Side-chain replacements in a minibinder against a Hydroidolina F5/8 type C domain

The target was an F5/8 type C domain-containing protein from Hydroidolina, possibly just one domain of the full protein. Its modelled binding site covered several strands, neighbouring loops and a helical stretch.

Target sequence: MTEKLNGEILSYAVSSILNRDTKQYGKKFLFDGEGDTCWNSDQGDSQHISLKFNSKITISRIEIQFQGGFSSKQIDLLDFANDQSILTSLYPEDVNNNQIFELEKPVSVTMLKLNLLKPTDMFGRVIVYNLNIYGLK

Starting minibinder, 63 residues: SRLERIALDDLAPVEEDPKIVRLGEPERVSDDQIAVEATLSKGPVYRVYVNDDDEVELLVRLN

Backbone model:
Amino acid sequence: MTEKLNGEILSYAVSSILNRDTKQYGKKFLFDGEGDTCWNSDQGDSQHISLKFNSKITISRIEIQFQGGFSSKQIDLLDFANDQSILTSLYPEDVNNNQIFELEKPVSVTMLKLNLLKPTDMFGRVIVYNLNIYGLK
Amino acid sequence: SRLERIALDDLAPVEEDPKIVRLGEPERVSDDQIAVEATLSKGPVYRVYVNDDDEVELLVRLN
């Protein structure tokens, strides 16, 4: 019943890309399923990933893999289409492992923003190898 | 236009109800990318980087 929803992503954007080098560090590496490619942000106080889905979907689990030293200690999930209210918050560890966040209460959205707050890097760079969204369409 | 539709699709997840009121002249910025400046009705201005497959690679807020 719970399924991978990455295929329901109609469009998406990232806050920044290191040196604007989209070939090496671009947003496409969030969803390409390759363990050695990554989205690499530029410097900032925080970063974000914004998603628009084909339809209203219900998210029950989020999986994210950072580069240790370039992670986010707090991710706020925002319903971007509904006055950007905070749906819930995730608290990742600063490690390389894929991290799995089961949401206590599933959330239903057409547009989701992940605010990657409290970066562990001194200059606020965030590196993400994979992002996977699970739930019901 | 085609570039306008391409830009709007990727502006949707970052801007509430995006409407482009001005699209600048495309500029070649690499072997396989162009950039175009999009001015939205609500005021934001973005530099939009588009590859040769008509995919937006990056949006940079200029204001």

All structures and outcomes here were computed, with each design judged at its predicted interface, and none was measured. Each mutant was built from and compared with the parent sequence, meaning the best design up to that point. Replaced residues always belong to the binder, and their contact partners to the target.

The first mutant had tyrosine in place of Gln33, which hydrogen-bonded to Thr22, and glutamate in place of Leu58, which lay against Ser16, Ile17 and Arg20. It scored below the parent sequence. No reliable binding pose emerged, possibly because a polar and a nonpolar contact were disturbed together.

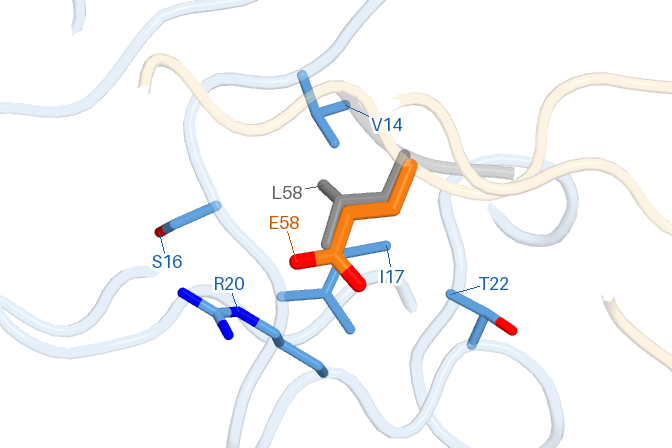
Glutamate in place of Leu58, overlaid on the parent pose near target Ser16, Ile17 and Arg20, with the old side chain gray, the new one orange and target residues blue. Here and below, any dashes link polar atoms that lie close in one sampled model; the text follows the consensus of the predictions, so the two can differ.

Next came glutamine in place of Ala12, histidine in place of Leu59 and tyrosine in place of Val60. Ala12 had rested on Lys52, while the other two grazed Ala13 and Arg20, respectively. The combination was predicted to impair binding severely. The binder could not be placed with confidence, leaving the cause unclear.

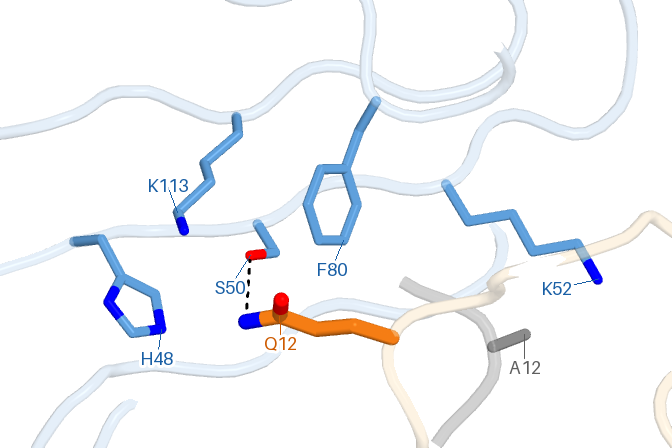
Glutamine in place of Ala12, near target Ser50, Lys52 and Phe80.

Tryptophan in place of Pro13, which sat against Ser11, Tyr12, Ser50 and Leu51, was paired with histidine in place of Gln33, the partner of Thr22. This was predicted to be deleterious. The pose was uncertain, though the bulky indole may have been hard to accommodate against the strands.

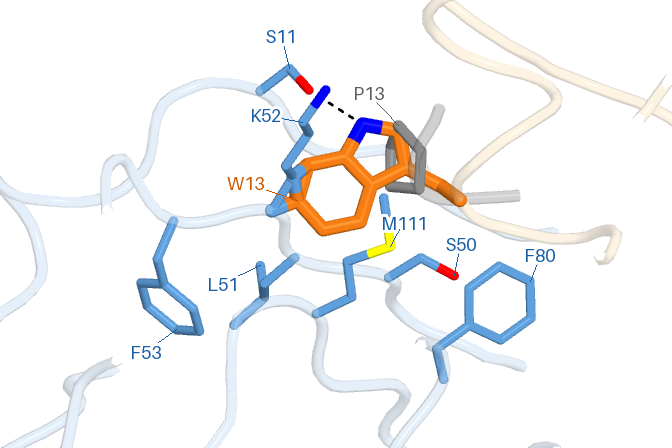
Tryptophan in place of Pro13, near target Ser11, Ser50 and Leu51.

Another mutant carried leucine in place of Val14, which lightly touched Ala13, Ser50 and Phe80, and glutamate in place of Asp32, which formed a salt bridge with Lys23. It scored below the parent sequence and gave no dependable pose. Both replacements preserved side-chain chemistry, so added length may have mattered.

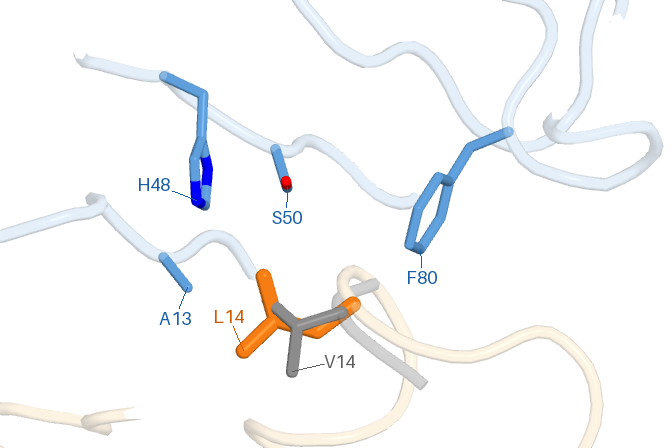
Leucine in place of Val14, near target Ala13, Ser50 and Phe80.

Glutamate in place of Gln33, the hydrogen-bond partner of Thr22, came with glutamine in place of Tyr49, which skimmed Arg20. Predicted binding fell sharply. With no trustworthy pose, the effect of the new charge could not be separated from that of losing the aromatic ring.

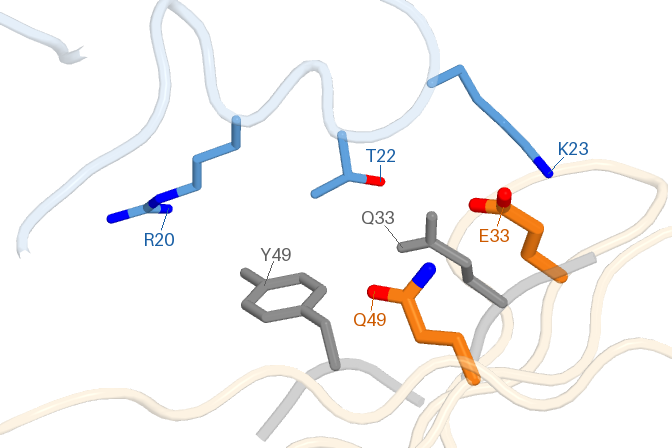
Glutamate in place of Gln33 and glutamine in place of Tyr49, overlaid on the parent pose near target Arg20, Thr22 and Lys23.

A binder loop received aspartate in place of Val56, which had a backbone hydrogen bond with Lys27, and proline in place of Glu57, which leaned on Thr22. The pair was predicted to improve binding, and this became the parent sequence. Both new residues made only light contacts. Elsewhere, binder Asn51 gained a hydrogen bond to Thr22, binder Asp53 gained a salt bridge with Lys23, and binder Gln33 switched from Thr22 to the Arg20 backbone. Proline may have stiffened the loop and helped position its neighbours.

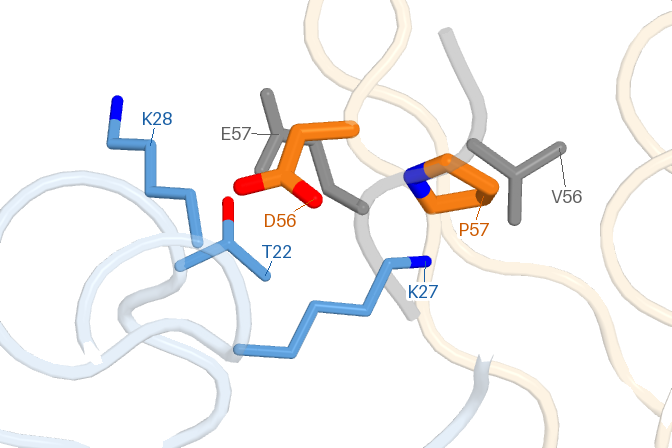
Aspartate in place of Val56 and proline in place of Glu57, near target Thr22, Lys27 and Lys28.

Histidine in place of Ala12, now only brushing Ser11, Lys52 and Met111, accompanied tryptophan in place of Pro13, still seated on Ser11, Tyr12, Ser50 and Leu51. The mutant scored far below the parent sequence. Its placement was unreliable, perhaps because two adjacent rings crowded the helix face.

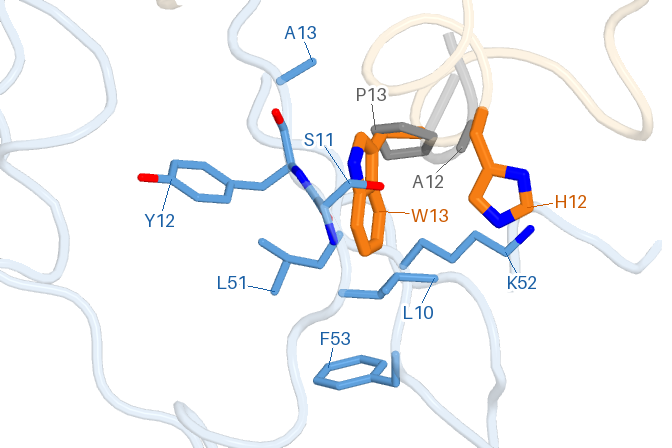
Histidine in place of Ala12 and tryptophan in place of Pro13, overlaid on the parent pose near target Ser11, Tyr12 and Lys52.

The next mutant combined leucine in place of Pro13, on that same strand patch, valine in place of Asp56, which grazed Thr22, Lys27 and Lys28, and methionine in place of Leu59, which had no consistent contact. It was predicted to be strongly beneficial, and all three replacements were carried forward. Leu13 nestled against Ser11, Tyr12 and Ala13 and made a backbone hydrogen bond with Ser50. Val56 recovered its bond with Lys27, and Met59 brushed Ala13 and Ser15, while the contacts recently gained by binder Asn51 and Asp53 disappeared. Leucine offers a longer nonpolar side chain and the backbone NH that proline lacks, making it a plausible contributor, although it was not tested alone.

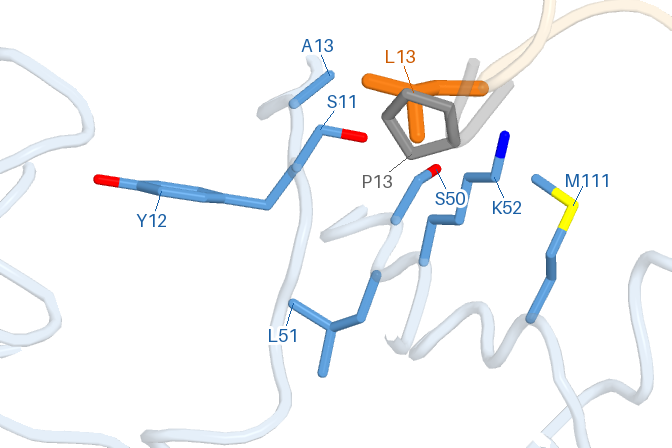
Leucine in place of Pro13, near target Ser11, Tyr12, Ala13 and Ser50.

Tyrosine in place of the newly seated Leu13 was tried with histidine in place of Glu16, which lay near the similarly charged Asp83. Together they were predicted to impair binding greatly, and no convincing pose was found. A poorly fitting ring at position 13 may have outweighed any relief of charge repulsion.

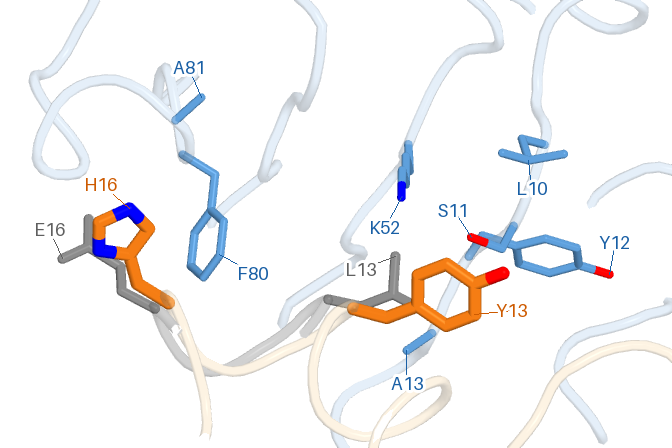
Tyrosine in place of Leu13 and histidine in place of Glu16, overlaid on the parent pose near target Ser11, Tyr12 and Phe80.

Then came tryptophan in place of Leu13 on the strand patch, glutamine in place of Tyr49, which now lay against Arg20 and hydrogen-bonded to it, and leucine in place of Val56, the partner of Lys27. This scored far below the parent sequence. The binder shifted, with Trp13 reaching Phe80 and Met111, Gln49 bonding to Thr22, and Leu56 settling around Tyr12 and Phe31. These contacts apparently did not make up for the old arrangement, including the lost links from binder Asp32 to Lys23 and binder Gln33 to Thr22.

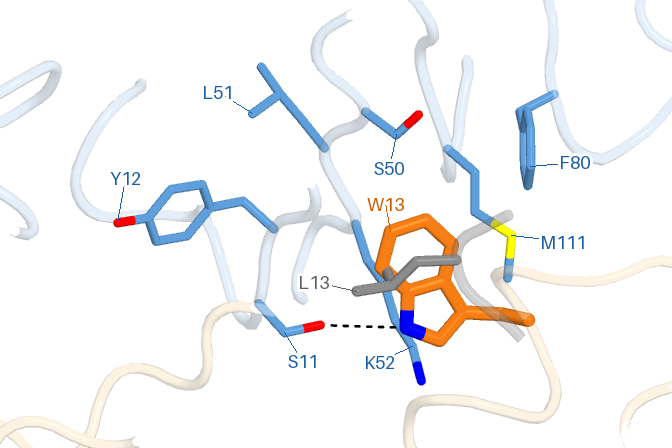
Tryptophan in place of Leu13, near target Ser11, Lys52, Phe80 and Met111.

Proline in place of Leu13, the partner of Ser50, was combined with isoleucine in place of Val14, which skimmed Ala13, His48, Ser50 and Phe80, and glutamate in place of Leu58, which covered Ser16, Ile17, Arg20 and Thr22. The set was predicted to be highly deleterious. In a shifted pose, Glu58 formed a salt bridge with Arg20, but the leucine's packing was gone and Pro13 lacked the Ser50 bond. Either loss could have contributed.

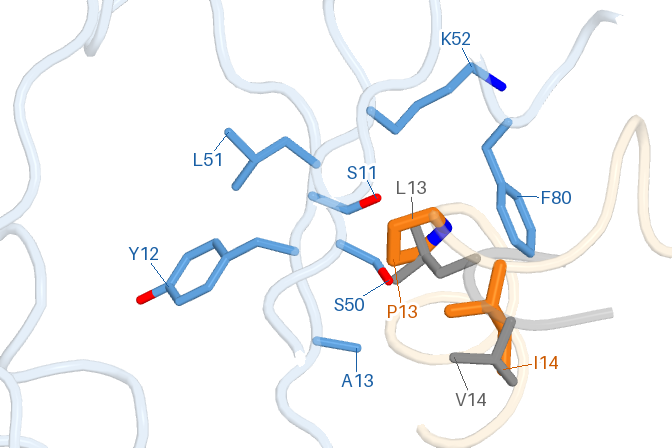
Proline in place of Leu13 and isoleucine in place of Val14, near target Tyr12, Ala13 and Ser50.

A further mutant had glutamate in place of Ala12, which grazed Phe80 and Met111, isoleucine in place of Glu16, near Asp83, and aspartate in place of Ser30, which brushed Lys23. It was predicted to be neutral and was not kept. Glu12 and Asp30 formed salt bridges with Lys52 and Lys23, respectively, and Ile16 rested on Phe80 and Gln84. Surface ion pairs often barely repay the cost of shedding water, which might partly explain the result.

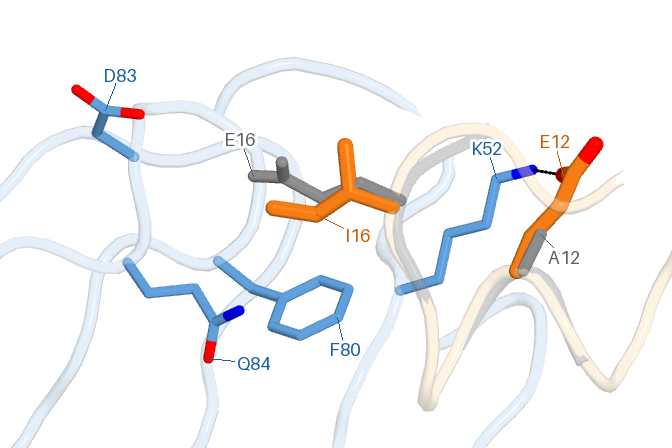
Isoleucine in place of Glu16 and glutamate in place of Ala12, near target Lys52, Phe80, Asp83 and Gln84.

Proline in place of Leu13 and isoleucine in place of Val14, both facing the strands around Ala13 and Ser50, were then tested with binder Leu58 intact. The mutant scored far below the parent sequence. The pose moved, the Ser50 bond was absent and Ile14 made only glancing contact. The helix pair was therefore enough for a large predicted loss without glutamate at position 58.

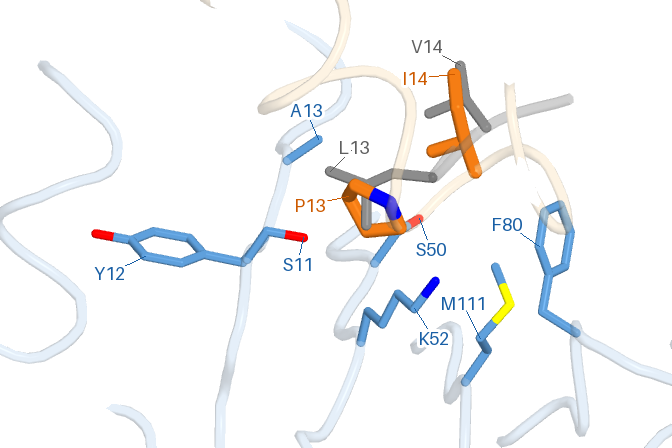
Proline in place of Leu13 and isoleucine in place of Val14, near target Ser50, Phe80 and Met111.

Glutamate in place of Ala12, on the fringe of Phe80 and Met111, was next paired with glutamate in place of Pro57, which rested on Thr22. Predicted binding was essentially unchanged, and the parent sequence stayed. Glu12 again paired with Lys52, and Glu57 hydrogen-bonded to Thr22, while binder Leu58 lost its contact with that threonine. The gains and losses may have cancelled.

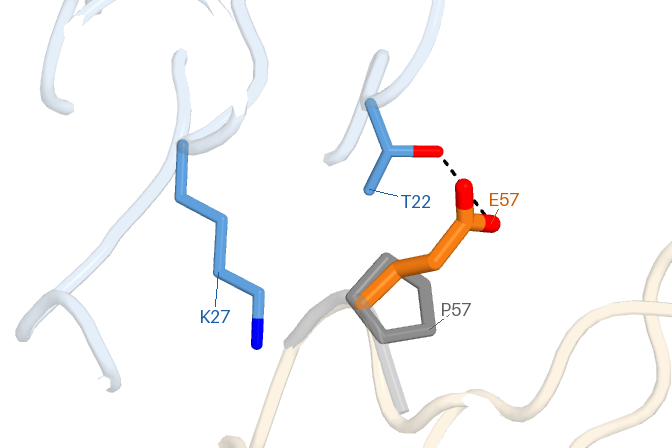
Glutamate in place of Pro57, near target Thr22 and Lys27.

One binder strand received glutamate in place of Leu58, which lay across Ser16, Ile17, Arg20 and Thr22, and arginine in place of Met59, which skimmed Ala13 and Ser15. This was predicted to impair binding severely. Glu58 touched Ser16 and paired with Arg20, and Arg59 bonded to the backbone of target Val14, but the binder shifted and its Asp32 lost Lys23. A salt bridge seemed a poor substitute for leucine's broad packing.

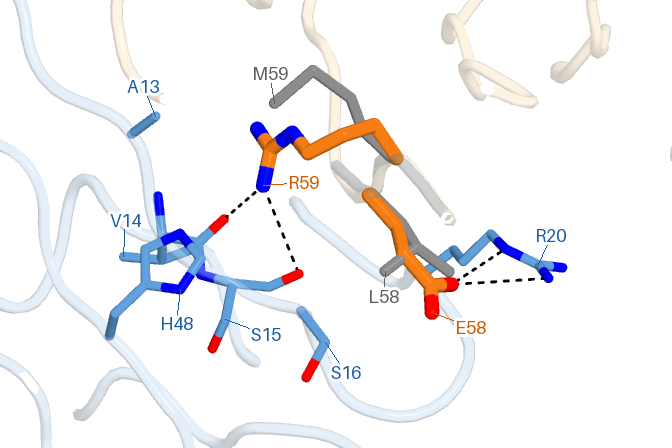
Glutamate in place of Leu58 and arginine in place of Met59, with the old binder overlaid on the new pose near target Val14, Ser16 and Arg20.

Three loop replacements followed: methionine in place of Glu15, which grazed Phe80, asparagine in place of Glu16, near Asp83, and threonine in place of Pro57, against Thr22. They were predicted to be strongly deleterious. No pose was dependable, and the modest original contacts did not explain so large a drop.

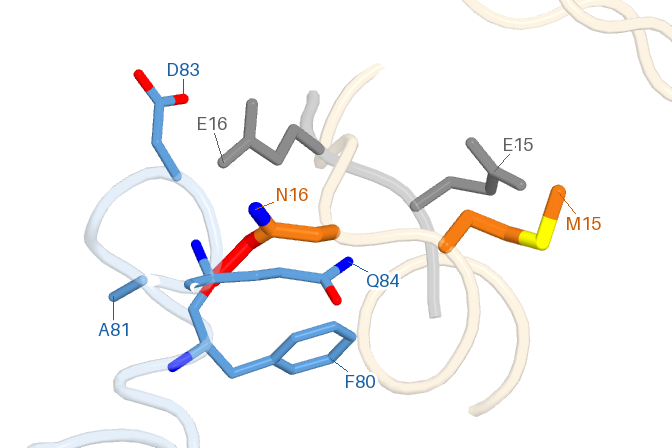
Methionine in place of Glu15 and asparagine in place of Glu16, near target Phe80, Asp83 and Gln84.

Tryptophan in place of Tyr49, which held Arg20 through packing and a hydrogen bond, came with threonine in place of Pro57, on Thr22. The result scored far below the parent sequence. Both new residues kept the packing, but the hydrogen bond vanished. That suggested a role for the tyrosine hydroxyl, although threonine could also have been responsible.

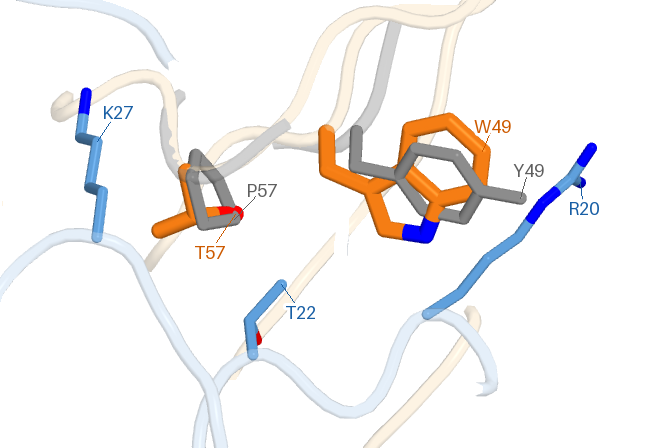
Tryptophan in place of Tyr49 and threonine in place of Pro57, near target Arg20, Thr22 and Lys27.

Threonine in place of Ala12, which brushed Phe80 and Met111, was joined by valine in place of Leu13, which contacted Ser11, Tyr12, Ala13 and Ser50. A large loss of binding was predicted. Val13 stayed on the strands but lacked the Ala13 contact and the Ser50 bond. Its shorter reach may have hurt, as may having two beta-branched residues in a helix.

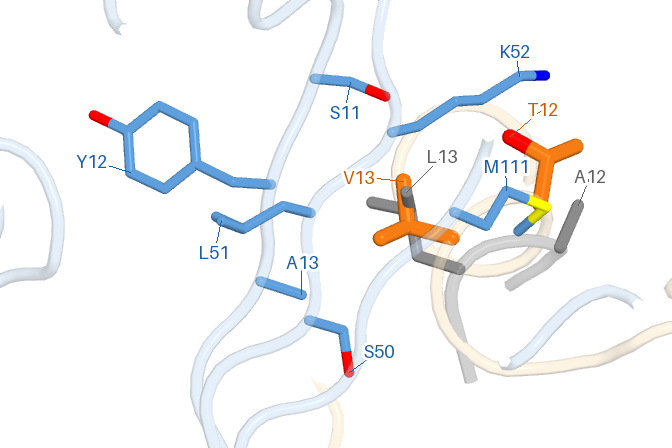
Threonine in place of Ala12 and valine in place of Leu13, near target Ser11, Ala13, Ser50 and Lys52.

Alanine in place of Asp10, which lightly touched Tyr12 and Lys27, was combined with proline in place of Leu13 on the strand patch. The pair was predicted to be highly deleterious. Its pose was unresolved, but the outcome matched those of the other mutants that gave up Leu13.

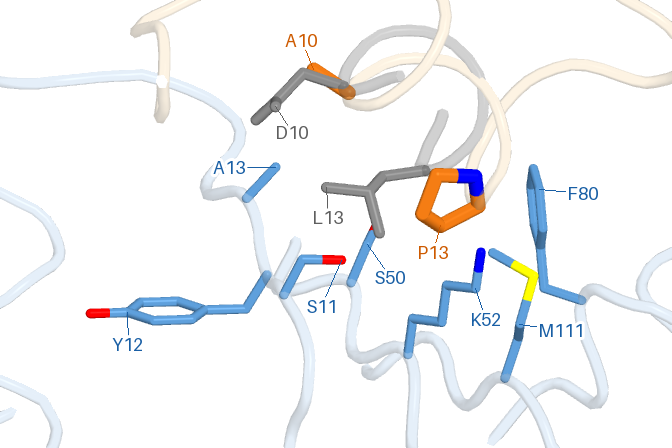
Alanine in place of Asp10 and proline in place of Leu13, overlaid on the parent pose near target Ser11, Tyr12 and Ser50.

The best design overall carried leucine in place of Pro13, proline in place of Glu57 and methionine in place of Leu59, with position 56 back at its original valine. It scored far above the starting design, and its interface was predicted with confidence.

Final sequence: SRLERIALDDLALVEEDPKIVRLGEPERVSDDQIAVEATLSKGPVYRVYVNDDDEVPLMVRLN

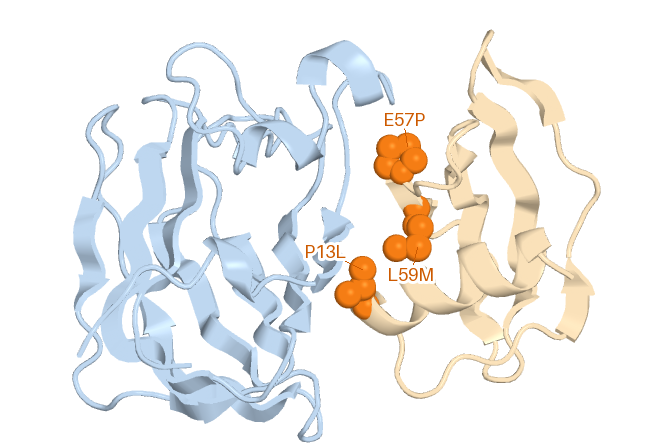
The final complex, with the target pale blue, the binder pale orange and side chains that differ from the start as orange spheres.

Against this target, the predictions favored leucine at binder position 13, lying on Ser11, Tyr12 and Ala13 with a backbone hydrogen bond to Ser50. Around target Arg20 they favored nonpolar packing from binder Leu58 and Val60, together with the ring and hydroxyl of binder Tyr49. The helical stretch was held by an acid at binder position 32 for Lys23, an amide at 33 for Thr22, and a backbone bond at 56 for Lys27. Positions 12 and 57 tolerated glutamate, but extra salt bridges brought no net predicted gain.

Because replacements always came in groups, these preferences remained inferences. The predictions argued against aromatic residues, proline or valine at binder position 13, glutamate at 58, threonine at 57 and the removal of Tyr49, and against new contacts that came at the cost of moving the binder off its established ones.